# Side-chain swaps in a minibinder against MobC

The target is the plasmid mobilization relaxosome protein MobC, from Eubacteriales: MKARTYKKLLRLNQDEQERLRYLSKSTGLNQEQVLRKVLMDAPLLERPTADYIKMSRQIAALGNNLNQLAHIANASGKVSNTDLLTAKQIMEQIWRYIKGGGVQ

The starting binder has 93 residues: SKDNKKVLKYAVQLNEIIQIYQKIIDKASEGDDKKMEKLAKKMRKKIKKLGKKLAKLIKKSKSPEVVELAKKKAAQLKGLHGYFEKFMKKVSQ

Modelled complex:
Amino acid sequence: MKARTYKKLLRLNQDEQERLRYLSKSTGLNQEQVLRKVLMDAPLLERPTADYIKMSRQIAALGNNLNQLAHIANASGKVSNTDLLTAKQIMEQIWRYIKGGGVQ
Amino acid sequence: SKDNKKVLKYAVQLNEIIQIYQKIIDKASEGDDKKMEKLAKKMRKKIKKLGKKLAKLIKKSKSPEVVELAKKKAAQLKGLHGYFEKFMKKVSQ
């Protein structure tokens, strides 16, 4: 059983108030009921976890390495098979993080 | 070779798309739907362009090594596109 024991003050701007009024009118719920339904049913995403943030930083670092490789290879005018193998390895590491850390 | 240069260039372009995908996730988590949708449009456009370039390289290249690398990138792009559209559907519910 879940009693309602917490009070919150919510200040709305004009657009937010107009939206709330519209939802209340169109659903037949009062404004508190609308807000509660939205809170419980809203498809909001949770903030990124520490693991997601760490993963994101690793992907960015690997991406910078790939960009540096491309810059050096373009400046030399040649892209060797060794350069492609290095780029492949970097992209496989990035993809491993994406597969292991994708948003559900 | 020119084919090697294209494969490296397309790997960089796939990385750019991956970074846009991460930004989309960040903007969704911040509740910034306007920037999220703008980035989503950009991502779809880049996926389409890169997909065409990879398909062309796979069809025209005479290097088996280049073709295999390009096929791997095309598969990765398709997988990323799938993750992205699944994410966008979830956010819109």

The site is mostly helical. Binder helix 1 runs from target V79 and L84, past L66 and I59, to Y52 and V103. Binder helix 3 lies along target K88, M91, E92, W95 and I98.

All structures and binding outcomes here are computed, not measured. Each trial is compared with the working design, the best variant up to that point.

## Trial 1: Q22L and K72M

Problem: Identify the impact of Q22L and K72M on binding strength.

Solution: Predicted binding strength increases. Binder position 22 gives up a hydrogen bond to target S56, keeps I59, and adds packing against Y52 and V103 plus a backbone hydrogen bond to Y52. Binder M72 lies against target K88 and E92. The salt bridge to E92 disappears, but binder E68 forms one with K88. Added nonpolar contact may explain the gain, though neither swap is tested alone. Both carry forward.

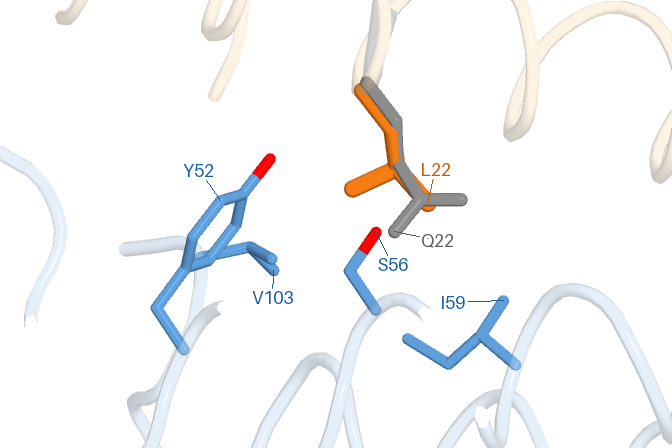
Q22L is shown with the old side chain gray, the new one orange, and target Y52, S56, I59 and V103 blue. Throughout, dashed lines are the polar contacts of just the one model drawn; the text goes by what most predictions agree on, which may be fewer bonds.

## Trial 2: K90H

Problem: How does binding shift, if at all, with K90H?

Solution: It shifts downward in the prediction. Binder K90 grazes target L45, whereas histidine finds no stable partner. Far away, binder N15 loses its packing against target L66. These small changes leave the cause unclear, and K90 stays.

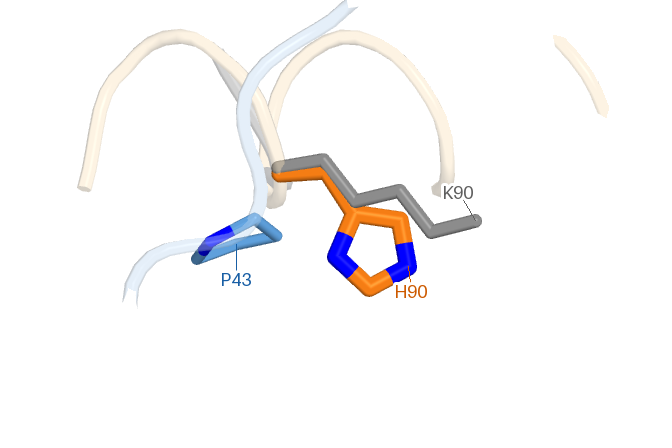
K90H is shown near target P43, with the old binder laid onto the new pose.

## Trial 3: D33F

Problem: What's the likely effect of D33F?

Solution: Likely a gain in binding. On binder helix 2, D33 has no lasting contact with the target, and phenylalanine only brushes target P43. So light a touch hardly explains the improvement. F33 joins the working design.

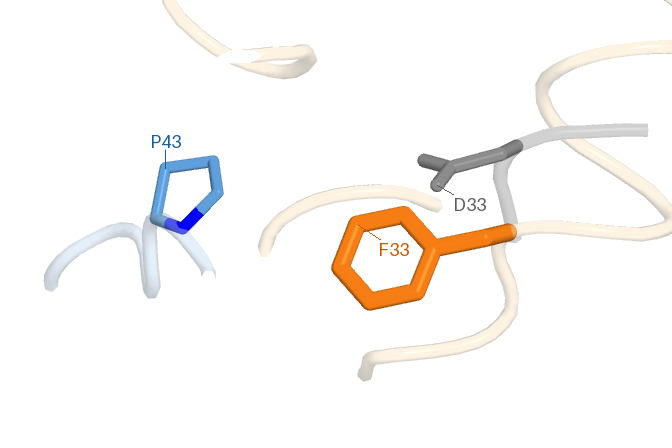
D33F is shown beside target P43.

## Trial 4: N15T

Problem: Identify the impact of N15T on binding strength.

Solution: Modelled binding strength decreases. Binder N15 sits lightly among target G63, L66, N67 and I94. Threonine rests against target M91 instead, while binder L22 picks up target S56. A shorter, branched side chain may fit this space less well. N15 stays.

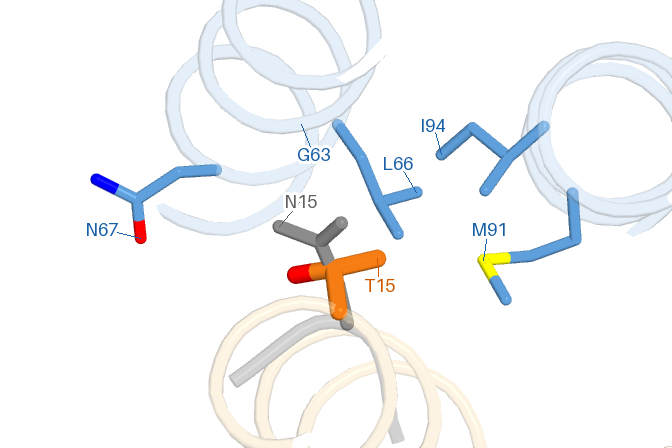
N15T is shown among target G63, L66, N67, M91 and I94.

## Trial 5: I18R

Problem: How does binding shift, if at all, with I18R?

Solution: Predicted binding shifts sharply downward. Binder I18 rests against target I98, but the arginine variant has no reliable placement on the target. Forcing a long, charged side chain into a hydrophobic patch is a plausible cause. I18 stays.

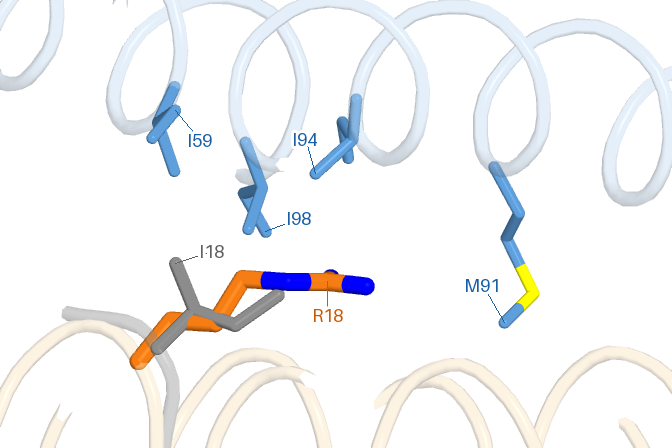
I18R is shown with target I59, M91, I94 and I98.

## Trial 6: Y21N and M72R

Problem: What's the likely effect of Y21N with M72R?

Solution: Likely a large loss in binding. Binder Y21 lies against target V103 and hydrogen-bonds to the backbone of V103 and Q104; asparagine keeps none of this. Binder R72 replaces methionine's packing with a positive charge near target K88. Binder Y83 also leaves target W95 and I98 for V103. Lost anchoring and repulsion could both contribute, and neither swap is kept.

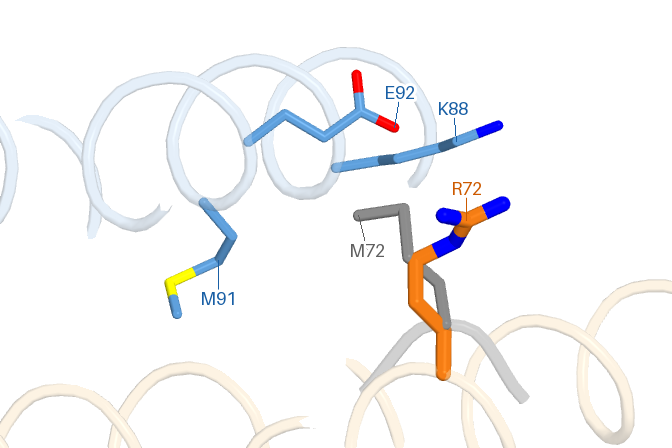
M72R is shown with target K88, M91 and E92.

## Trial 7: L8M and S92V

Problem: Identify the impact of L8M and S92V on binding strength.

Solution: Predicted binding strength is essentially unaffected. Binder M8 retains leucine's contacts with target A70 and V79 and extends to target L69, D83, L84 and A87. Meanwhile, binder V12 loses target L66, and binder position 92 loses a faint touch on target P43. Gains and losses may cancel. The working design is unchanged.

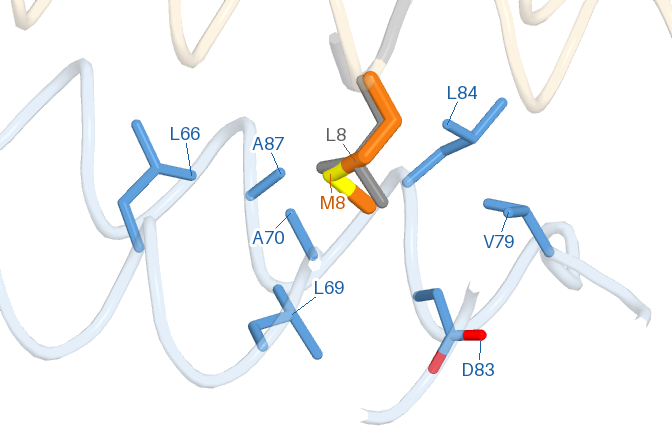
L8M is shown among target L66, L69, A70, V79, D83, L84 and A87.

## Trial 8: N4L and Q76W

Problem: How does binding shift, if at all, with N4L and Q76W?

Solution: It shifts far downward in the model. Binder L4 still meets target V79 and L84, but lacks asparagine's hydrogen bonds to N81 and the V79 backbone. Binder W76 spreads beyond target W95 to M91 and E92. The binder moves, separating its Y21, K73 and L80 from target V103, M91 and W95, respectively. Missing hydrogen bonds or extra bulk could be responsible. Both swaps are dropped.

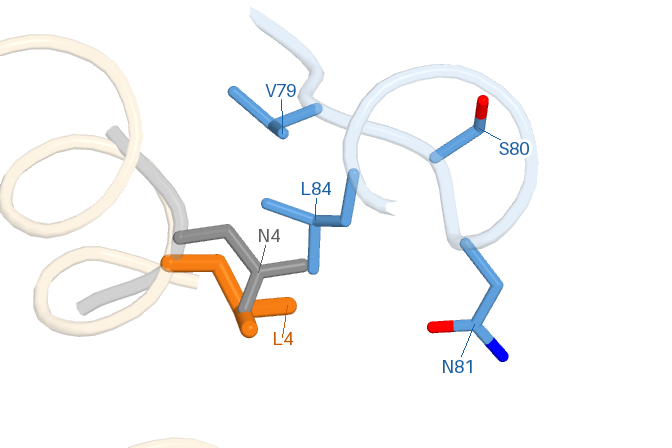
N4L is shown with target V79, S80, N81 and L84.

## Trial 9: N4D and L80F

Problem: What's the likely effect of N4D with L80F?

Solution: Likely a large loss in binding, with no dependable bound arrangement to inspect. Unlike binder N4, aspartate has no side-chain donor for the backbone of target V79. Phenylalanine might also crowd target W95, where binder L80 sits. Their effects cannot be separated, and neither is kept.

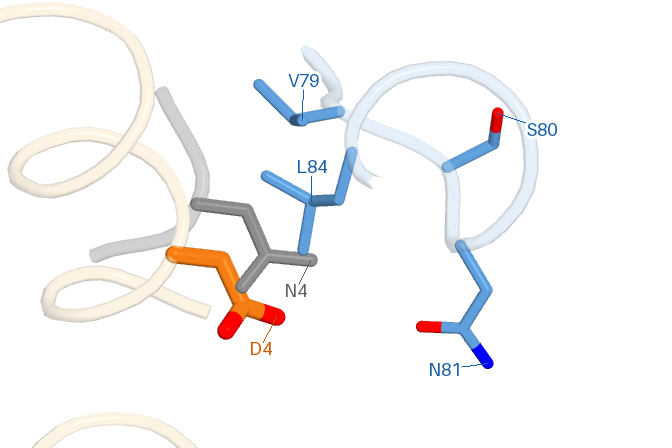
N4D is shown beside target V79, S80, N81 and L84.

## Trial 10: E68W and Q76Y

Problem: Identify the impact of E68W and Q76Y on binding strength.

Solution: Computed binding strength decreases greatly, and the binder's placement becomes uncertain. Tryptophan cannot supply binder E68's salt bridge to target K88, and tyrosine may be too bulky where binder Q76 meets target W95. Either could account for the loss. E68 and Q76 stay.

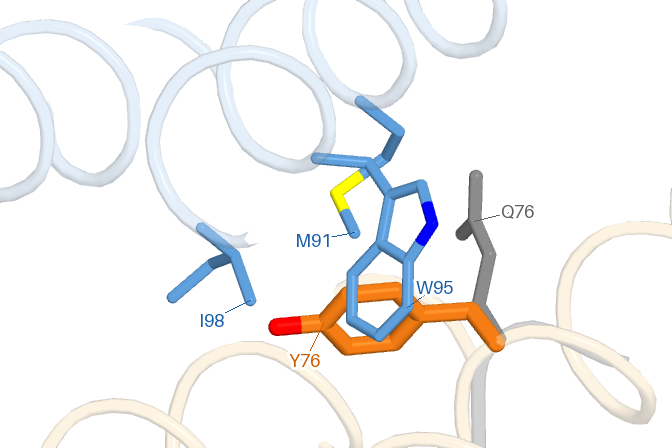
Q76Y is shown with target M91, W95 and I98, with the variant laid onto the earlier design's pose.

## Trial 11: L80N

Problem: How does binding shift, if at all, with L80N?

Solution: It is predicted to shift downward. Both side chains touch target W95, and binder K5 gains contact with target G77. A polar amide is probably a poorer partner than leucine for tryptophan's broad ring. L80 stays.

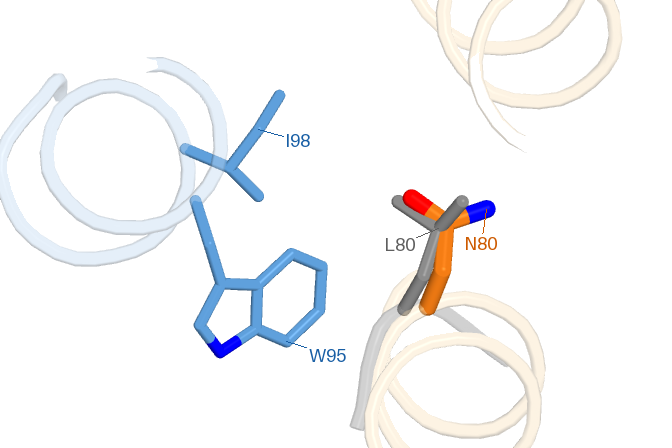
L80N is shown with target W95 and I98.

## Trial 12: V7L and N15L

Problem: What's the likely effect of V7L with N15L?

Solution: Likely a large loss in binding. The binder docks differently, with its position 7 moving from target L84 to target L69. Binder L15 trades asparagine's light contacts for packing against target L62, A87, I90 and M91. The leucines may fit the original arrangement poorly, and neither is kept.

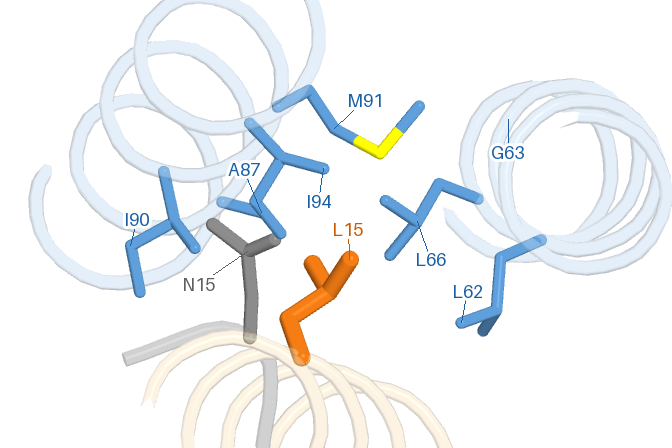
N15L is shown among target L62, G63, L66, A87, I90, M91 and I94.

## Trial 13: K90Y

Problem: Identify the impact of K90Y on binding strength.

Solution: Predicted binding strength decreases steeply. In the working design, binder K90 skims target P43. Tyrosine settles against target L45, while binder Y21 loses its packing against target V103. That trade may be unfavorable, though it does not clearly explain so large a drop. K90 stays.

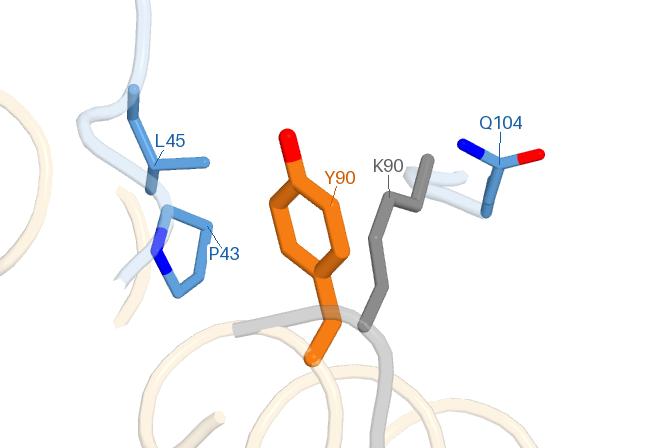
K90Y is shown with target P43, L45 and Q104.

## Trial 14: G79F

Problem: How does binding shift, if at all, with G79F?

Solution: Modelled binding shifts strongly downward. Binder G79 scarcely reaches target W95, whereas phenylalanine presses against it. Glycine may leave room that the tryptophan needs among binder Q76, L80 and Y83, although the contacts alone do not establish crowding. G79 stays.

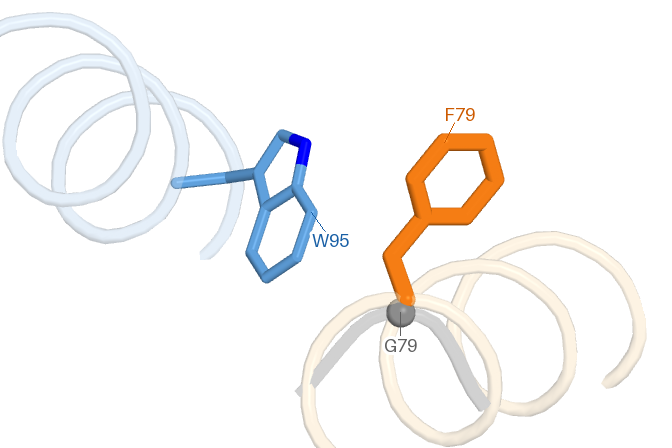
G79F is shown beside target W95.

## Trial 15: Y21F and E65H

Problem: What's the likely effect of Y21F with E65H?

Solution: Likely a large loss in binding. Without tyrosine's hydroxyl, binder F21 loses the hydrogen bonds to the backbone of target V103 and Q104 and holds no stable contact. Binder H65 only brushes target N81 and L84, where glutamate packs against N81. The salt bridge from binder E68 to target K88 also breaks. The hydroxyl may matter, but this pair does not isolate it. Neither swap is kept.

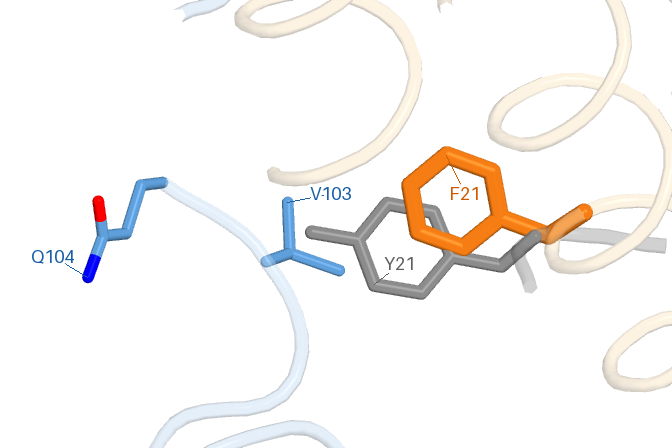
Y21F is shown with target V103 and Q104.

## Trial 16: K5H and Y83I

Problem: Identify the impact of K5H and Y83I on binding strength.

Solution: Binding strength is expected to decrease. Binder H5 keeps target V79 and adds a hydrogen bond to N74. However, binder Y83 covers target W95, I98 and Q104, while isoleucine only grazes W95 and I98. Binder Y21 also loses packing against target V103. The lost aromatic contact may outweigh the new bond. Both swaps are dropped.

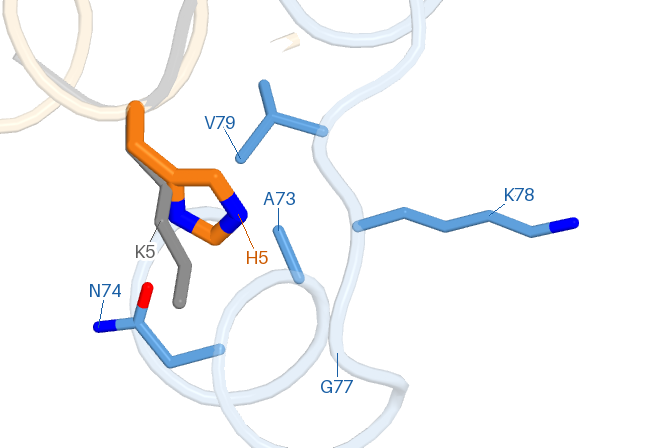
K5H is shown with target A73, N74, G77, K78 and V79.

## Trial 17: E65Y and K73L

Problem: How does binding shift, if at all, with E65Y and K73L?

Solution: Predicted binding shifts strongly upward. Binder Y65 keeps target N81 and reaches L85. Binder L73 meets target M91 as lysine does, but without a charge. Binder A11, E68 and M72 gain packing against target L66, K88 and M91, respectively. Together, the swaps seem to give a snugger hydrophobic fit along this target helix. Both carry forward.

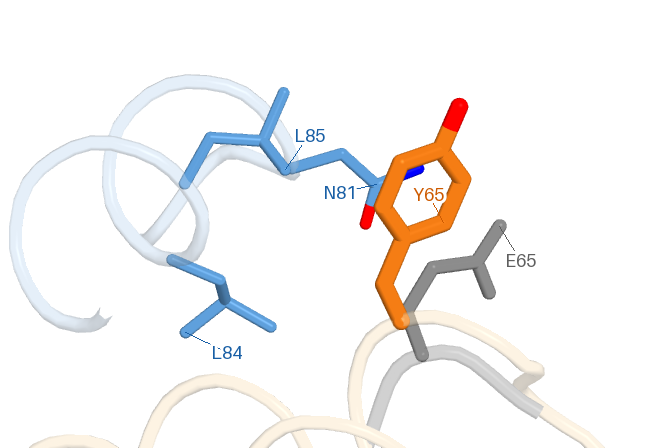
E65Y is shown with target N81, L84 and L85.

## Trial 18: D26E and F33I

Problem: What's the likely effect of D26E with F33I?

Solution: Likely no real change. Binder D26's hydrogen bond to target Y52 gives way to a light touch, and binder position 33 exchanges a marginal contact with target P43 for one with R19. These positions appear fairly tolerant. The working design keeps D26 and F33.

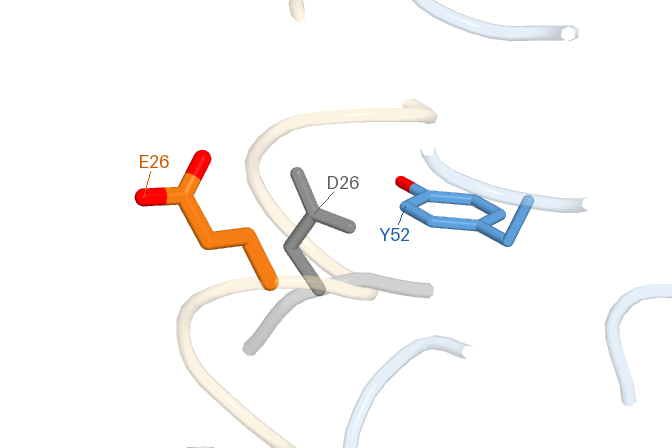
D26E is shown beside target Y52.

## The design with Q22L, D33F, E65Y, K72M and K73L

The best design overall comes from trial 17. It is predicted to bind far better than the start, with a confidently modelled interface.

Its sequence is: SKDNKKVLKYAVQLNEIIQIYLKIIDKASEGDFKKMEKLAKKMRKKIKKLGKKLAKLIKKSKSPYVVELAKMLAAQLKGLHGYFEKFMKKVSQ

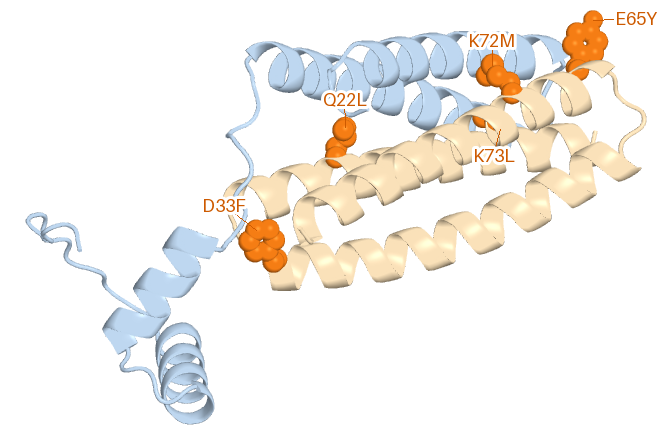
The whole complex is shown with the target pale blue, the binder pale orange, and side chains that differ from the start as orange spheres.

## What MobC wants from a binder

On binder helix 1, the predictions favor nonpolar I18 and L22 against target I98 and I59, and a lightly fitting asparagine at position 15. They also favor keeping binder N4 and Y21, which hydrogen-bond to the backbone of target loops.

On binder helix 3, they favor uncharged Y65, M72 and L73 along the target stretch from N81 to E92, with acidic binder E68 facing target K88. Target W95 is best accommodated by binder Q76, tiny G79, aliphatic L80 and aromatic Y83. Many of these preferences rest on paired swaps, so individual contributions remain uncertain. Binder F33 is preferred to aspartate, and K90 to histidine or tyrosine, without a clear structural reason.

The predictions disfavor positive charge at binder position 18 or near target K88, removal of the loop hydrogen bonds, and new aromatic bulk around target W95. Extra contact alone is a poor guide, especially when it displaces the binder or loosens packing elsewhere.